Nanobody substitutions against a bacterial toxin

The target is the toxin component of a bacterial toxin-antitoxin system: MEIHWSDEKNDLLKQKFGFGFERIVIALSEGMLLDDRRHVNIERYAHQRQLVVEIEGYAFIVPYVETERGVFLKTFFPSRKAVRSREQEQTWQ

The starting nanobody, numbered sequentially like the target: QVQLQESGGGLVQAGGSLRLSCAASGSTSIINTGGWYRQAPGKQREFVAISVLRFTAYAGSVKGRFTISRDNAKNTVYLQMNSLEPEDTAVYYCNVYLNGRLYWGQGTQVTVSA

Here is the predicted structure of the unmutated complex.
Amino acid sequence: MEIHWSDEKNDLLKQKFGFGFERIVIALSEGMLLDDRRHVNIERYAHQRQLVVEIEGYAFIVPYVETERGVFLKTFFPSRKAVRSREQEQTWQ
Amino acid sequence: QVQLQESGGGLVQAGGSLRLSCAASGSTSIINTGGWYRQAPGKQREFVAISVLRFTAYAGSVKGRFTISRDNAKNTVYLQMNSLEPEDTAVYYCNVYLNGRLYWGQGTQVTVSA
């Protein structure tokens, strides 16, 4: 399924965070997908799912929907809780 | 040890096509994550295409021209490159995520002449 997003939303995210959905895509290719899950409240958000992606030791929540053309990323926002990075785990070992 | 072997690069005229291959050996795990990146001289490495589980994504500059795919039976990731332009000239690298680790290929040169 091909990943898509709104260019307008991407520009807003770049202004807010300094990066857009392209950084999410890169993190996916680097093995930083922590989770792909349904929304907890399926009554209200039955068609919405979330990617959880690690960037620079922090988790980002990426709400998305499936469409006929693929996967549409709606937005992303950071989690309150930092996660252990793969580099930190390798250094420990 | 997991090793990646890239192949399929070379010299091609603009408008032509190439198919890059990235074969993983030394693991019994199935590739479910792979990507292609490229680096032109004097530039930073940029993502080209990824295939992660059921997801694919492309850099804007290659959408509609390049297609990533996987062959799990051969543990190989492919990049079909059509309608090549001189601006596509770069060293192309594959990566795969296997067994909790990210592995990189050594790169294959793609040169597109006008």

Nothing here is measured in a lab; every structure and every effect on binding is a computed prediction.

The first candidate has leucine in place of Ile50 in CDR2 and tyrosine in place of Arg101 in CDR3. Ile50 rests on the target's helical Val25, Leu28 and Ser29, while Arg101 has no stable contact. For this binder, the pair is predicted to hinder binding severely. No reliable pose emerges. Leucine's different branching may fit the helix poorly, though the tyrosine could also be responsible.

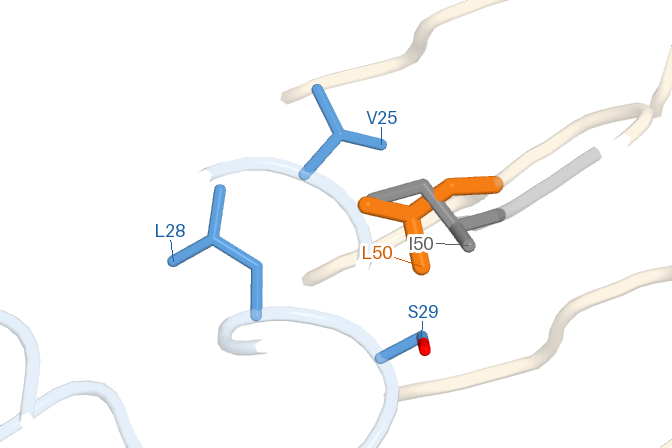
Leucine in place of Ile50 near target Val25, Leu28 and Ser29, with the old side chain gray, the new one orange and target residues blue. The close-ups each come from a single predicted structure, whose polar contacts are dashed; the discussion ignores those that don't recur across predictions.

Next come isoleucine in place of Arg54 in CDR2 and phenylalanine in place of Tyr97 in CDR3. Arg54 forms salt bridges with target Asp36 and Glu66, close to the like-charged Arg49, and hydrogen-bonds to Tyr64 and, backbone to backbone, Met1. Tyr97 lies against target Gly31 and hydrogen-bonds to Arg86. With these substitutions, predicted binding falls sharply. The complex is too uncertain to read, but isoleucine cannot pair with acids, a plausible cost.

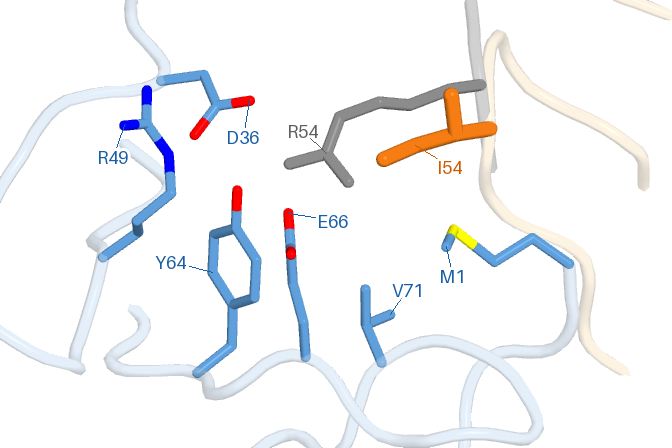
Isoleucine in place of Arg54, with target Met1, Asp36, Arg49, Tyr64 and Glu66.

Phenylalanine in place of Tyr97, the neighbor of target Gly31 and Arg86, is now paired with leucine in place of Phe55. This CDR2 ring sits among the target's strand residues Ile3, Leu51, Tyr64 and Val71. The result is modelled as a far looser binder than the incumbent, the best design so far. It has no dependable pose. Leucine may underfill the hydrophobic patch, although its effect is not isolated.

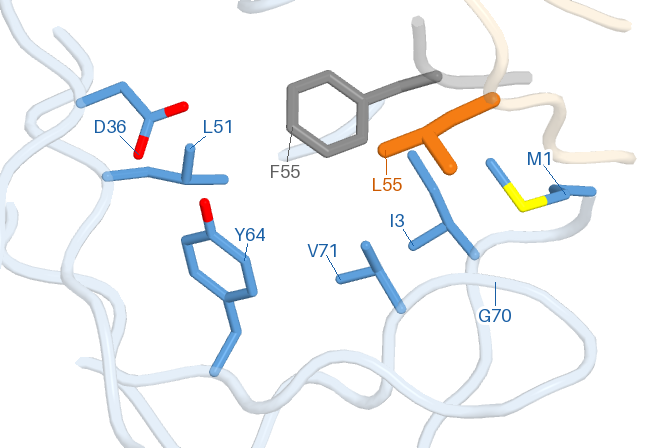
Leucine in place of Phe55, with target Ile3, Leu51, Tyr64 and Val71.

Another candidate puts lysine in place of Phe55, on that same patch, and tyrosine in place of CDR3's Leu102, which leans on target Glu30. Once both are in the sequence, expected affinity is much lower. The binder cannot be placed with confidence. Burying a charge among nonpolar side chains is probably costly.

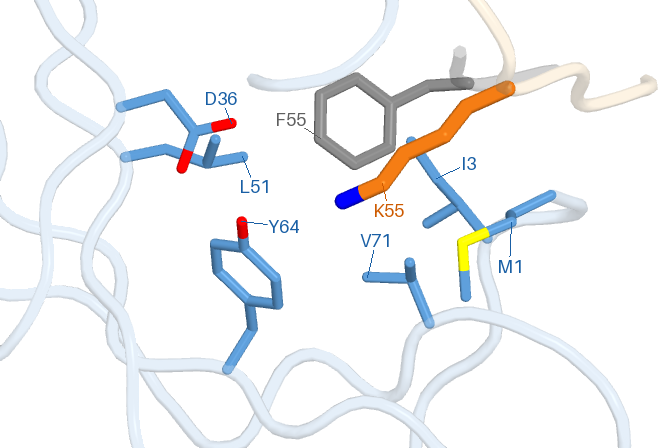
Lysine in place of Phe55, overlaid on the earlier pose, with target Ile3, Leu51, Tyr64 and Val71.

Lysine in place of Arg54, the partner of target Asp36 and Glu66, comes with methionine in place of Thr56, whose backbone pairs with target Met1 and Ile3. Together they are predicted to hinder binding badly, and the pose is unresolved. Lysine keeps the charge but lacks arginine's broad, flat hydrogen-bonding group, which may be needed to span both acids. The methionine could contribute too.

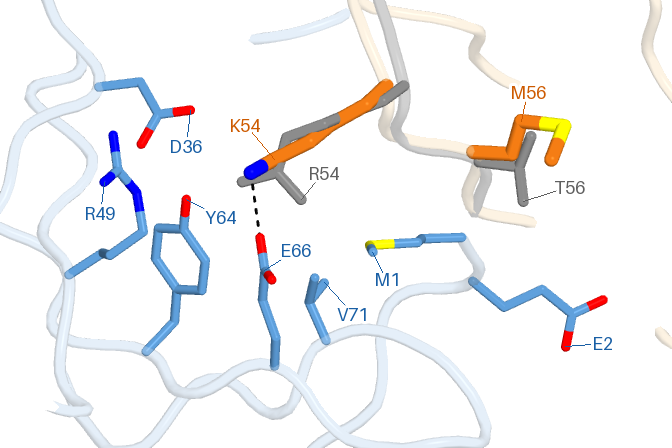
Lysine in place of Arg54 and methionine in place of Thr56, with target Met1, Glu2, Asp36 and Glu66.

The next candidate has glycine in place of Leu53, a CDR2 residue that only grazes target Leu33, and glutamine in place of Arg101, which has no steady partner. With these in place, predicted binding rises, and this becomes the incumbent. Neither new residue holds a contact, and binder Thr33 loses its packing on target Ser29, so the contacts do not explain the gain. Glycine might ease the turn that presents Arg54 and Phe55.

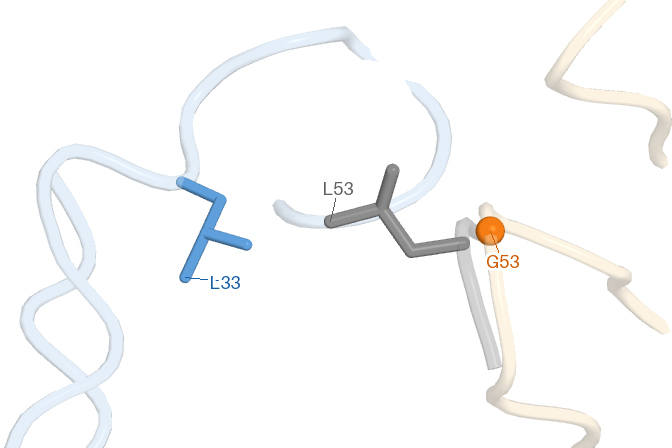
Glycine in place of Leu53, beside target Leu33.

On this background, tyrosine in place of Phe55 joins phenylalanine in place of Tyr97. Phe55 here touches target Ile3, Leu51 and Val71, and Tyr97 touches Glu30 and Gly31. The candidate is computed to bind far more loosely than the incumbent, without a trustworthy pose. Just a hydroxyl is added at one site and removed at the other; the hydrophobic patch may have no room for it.

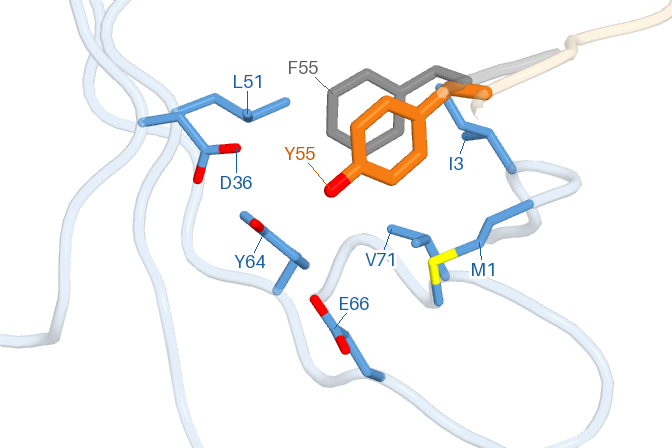
Tyrosine in place of Phe55, overlaid on the earlier pose, with target Ile3, Leu51, Tyr64 and Val71.

Valine in place of Arg54, at the target's Asp36 and Glu66, is combined with aspartate in place of Tyr97, beside target Glu30 and Gly31. Once they are in, expected affinity drops steeply. No credible pose remains. Valine cannot form the salt bridges, and aspartate may be repelled by Glu30.

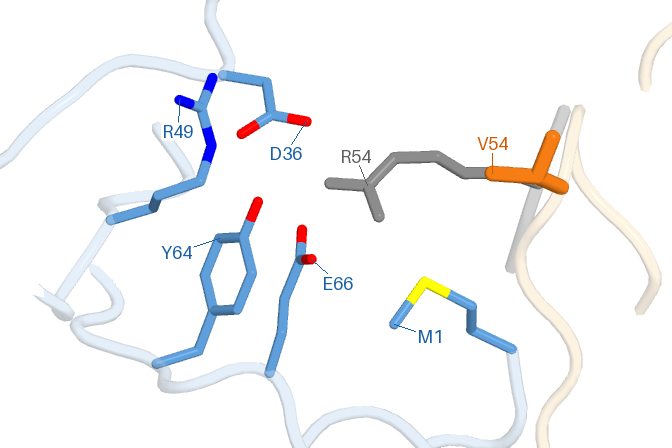
Valine in place of Arg54, overlaid on the earlier pose, with target Asp36, Arg49, Tyr64 and Glu66.

Histidine in place of Tyr58, which covers target Glu2 from CDR2, accompanies isoleucine in place of Tyr97, over target Glu30 and Gly31. For this binder, the substitutions are predicted to hinder binding. His58 keeps the packing and adds hydrogen bonds to Glu2, as does binder Thr56. Ile97, however, only brushes its neighbors, and Leu102 comes off target Glu30. The new bonds may be too exposed to gain much, but which substitution causes the loss is unclear.

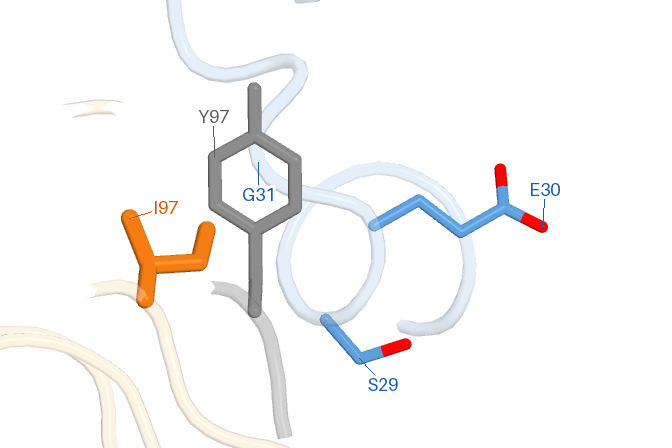
Isoleucine in place of Tyr97, with target Ser29, Glu30 and Gly31.

Threonine in place of Gly34, a CDR1 position without steady contacts, comes with isoleucine in place of Thr56, backbone-bonded to target Met1 and Ile3. With this pair, modelled binding rises, giving a new incumbent. Ile56 keeps the backbone bonds, Thr34 lightly meets target Ser29, and binder Thr33 settles back onto that serine. Both new residues are beta-branched and may steady their strands, though neither can be credited alone.

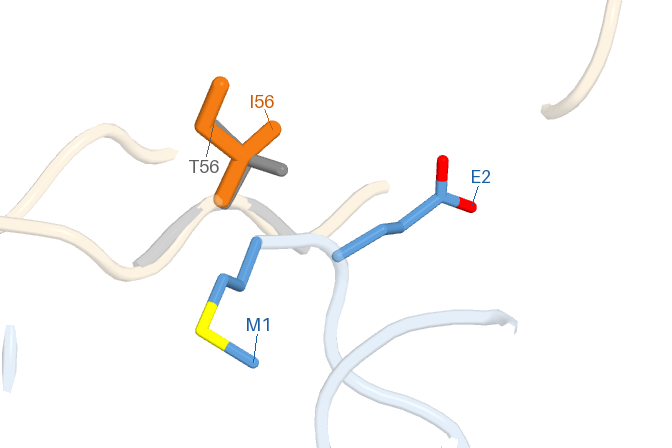
Isoleucine in place of Thr56, with target Met1 and Glu2.

The following candidate has asparagine in place of Thr33, which rests on target Ser29, and threonine back in place of Ile56, paired with target Met1 and Ile3. It is predicted to bind about as tightly as the incumbent, which is retained. Asn33 skims target Leu28, Ser29 and Gly31, and the backbone bonds at 56 persist. Unless the effects cancel, isoleucine is not essential, as suits a main-chain contact.

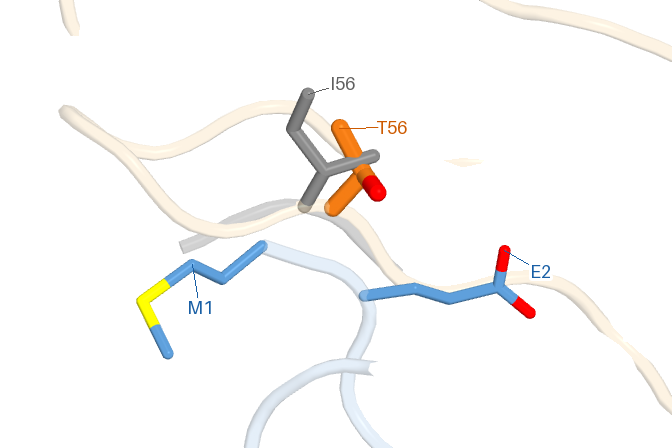
Threonine in place of Ile56, with target Met1 and Glu2.

Leucine in place of Phe55 returns, with methionine in place of Tyr58. The incumbent's Phe55 touches target Ile3, Leu51, Tyr64 and Val71, and Tyr58 covers Glu2. Once both are substituted, expected affinity is far lower. Leu55 reaches only Ile3 and Val71, and Met58 hardly meets Glu2. Losing the broad surfaces of both rings probably explains the fall.

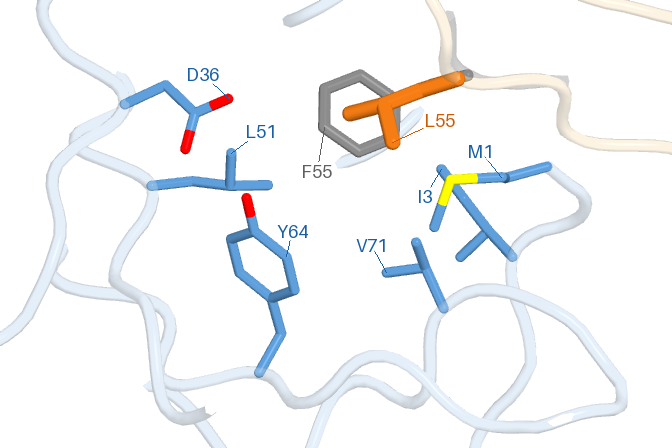
Leucine in place of Phe55, with target Ile3, Leu51, Tyr64 and Val71.

Leucine in place of Phe55, on the same hydrophobic patch, is next tested with threonine in place of Ile56, along target Met1 and Ile3. The combination is predicted to hinder binding. Thr56 keeps its backbone bonds, while Leu55 again misses target Leu51 and Tyr64. Since threonine was tolerated before, leucine is the likelier cause. The larger drop in the previous candidate hints that Tyr58 also matters.

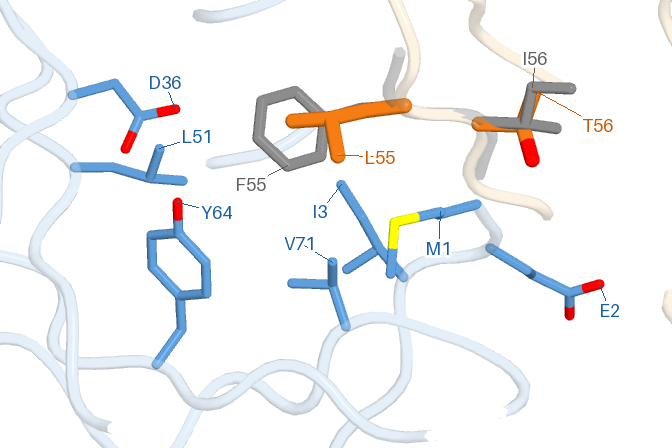
Leucine in place of Phe55 and threonine in place of Ile56, with target Met1, Ile3, Leu51, Tyr64 and Val71.

Serine in place of Thr33, against target Ser29, is paired with histidine in place of Arg54, which engages target Met1, Asp36, Tyr64 and Glu66. With these in place, computed binding falls. Ser33 keeps its packing and bonds to the Ser29 backbone, but His54 retains only the backbone bond to Met1. Binder Ile50 gains target Ile26, while Phe47 loses Val25 and Phe55 loses Leu51. Histidine, shorter and mostly neutral, probably cannot serve the acidic pair.

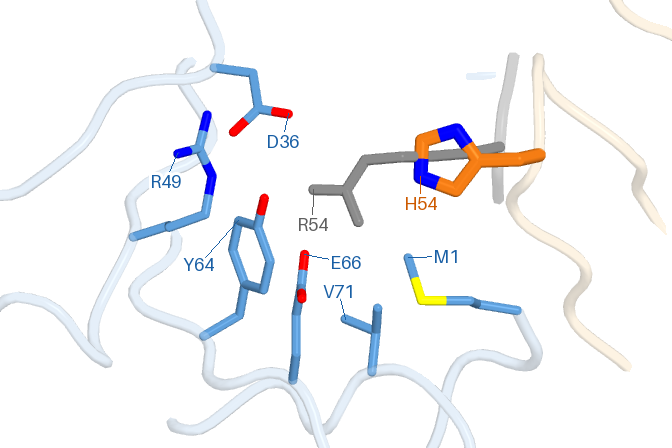
Histidine in place of Arg54, with target Met1, Asp36, Arg49, Tyr64 and Glu66.

In CDR3, a candidate carries serine in place of both Asn95, which grazes target Ser29, and Tyr97, which lies on Glu30 and Gly31. It is modelled as about as tight a binder as the incumbent, which stays. Ser95 still grazes Ser29, and Ser97 only skims Ser29, Glu30 and Gly31. The ring at 97 thus seems dispensable, which points to positions 54 and 55 in the earlier large losses involving Tyr97.

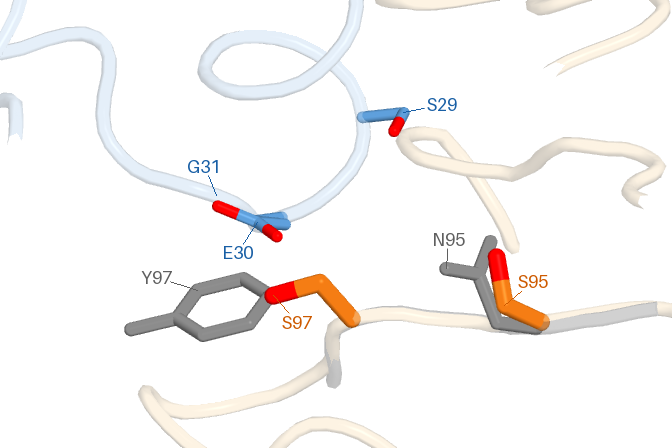
Serine in place of Asn95 and of Tyr97, with target Ser29, Glu30 and Gly31.

Valine in place of Phe55, on target Ile3, Leu51, Tyr64 and Val71, comes with arginine in place of Tyr58, over target Glu2. Once both are present, expected affinity is lower. Arg58 forms a salt bridge with Glu2, and Val55 touches Met1, Ile3, Val71 and Trp92. The target's tail also meets binder Val52 and Arg54, but Arg54 loses Asp36 and Tyr64. The new contacts apparently cannot replace a filled patch and a well-seated arginine.

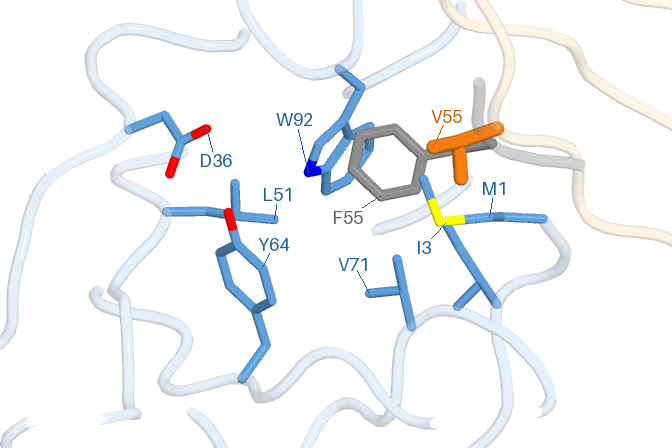
Valine in place of Phe55, with target Met1, Ile3, Leu51, Tyr64, Val71 and Trp92.

Tyrosine in place of Ile56, backbone-paired with target Met1 and Ile3, is joined by lysine in place of Leu102, against target Glu30. For this binder, they are predicted to hinder binding greatly. Yet Tyr56 keeps the backbone bonds and packs against Met1, and Lys102 adds a salt bridge to its packing on Glu30. These contacts leave the loss unexplained.

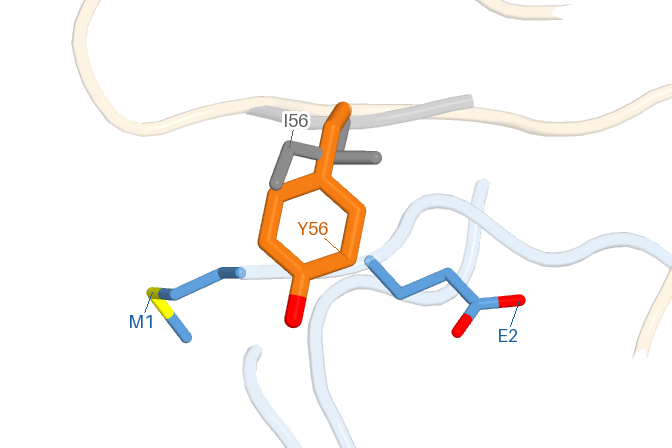
Tyrosine in place of Ile56, with target Met1 and Glu2.

Tyrosine in place of Thr33, on target Ser29, is combined with arginine in place of Val52, a CDR2 residue against target Leu28 and Ser29. With both in place, predicted binding falls sharply. No convincing pose is found. Either large side chain could crowd the helix where a compact one fitted.

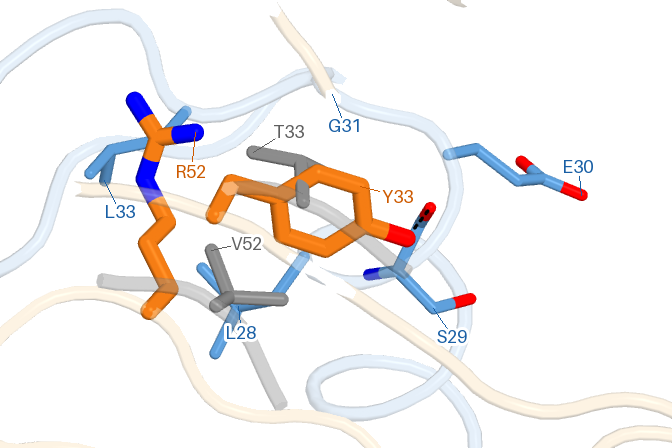
Tyrosine in place of Thr33 and arginine in place of Val52, with target Leu28, Ser29, Glu30 and Gly31.

The best design overall carries Thr34, Gly53, Ile56 and Gln101. It is predicted to bind far better than the start, with a moderately confident interface: QVQLQESGGGLVQAGGSLRLSCAASGSTSIINTTGWYRQAPGKQREFVAISVGRFIAYAGSVKGRFTISRDNAKNTVYLQMNSLEPEDTAVYYCNVYLNGQLYWGQGTQVTVSA

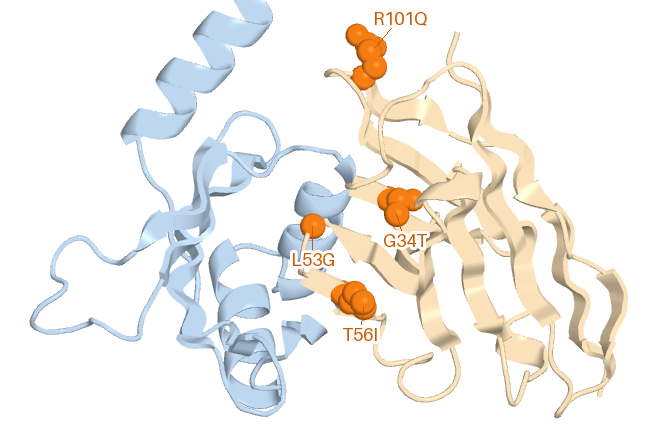
The final complex, with the target pale blue, the binder pale orange and side chains that differ from the start as orange spheres.

The predictions favor a binder built around CDR2. Keep arginine at 54 for target Asp36, Glu66 and Tyr64, and phenylalanine at 55 for Ile3, Leu51, Tyr64 and Val71. Every candidate replacing either loses ground, even with lysine or tyrosine, although each also carries another substitution. Position 56 pairs its backbone with target Met1 and Ile3 and accepts isoleucine or threonine. Beside it, Ala57 fits against target Ile3 and Val25, and tyrosine remains the preferred residue at 58, over Glu2.

Along the target's helix, the favored designs keep hydrophobic Phe47, Ile50 and Val52 against the stretch from Glu22 to Ser29, Tyr37 hydrogen-bonded to Ser29, and Leu102 on Glu30. Small polar residues appear tolerated at binder positions 33, 95 and 97. The predictions argue against charge or reduced size at 55 and against adding bulk at 33 and 52 together. Extra hydrogen bonds or salt bridges to target Glu2 or Glu30 bring no net predicted gain in these candidates; both improvements instead leave the central contacts intact and alter the residues around them.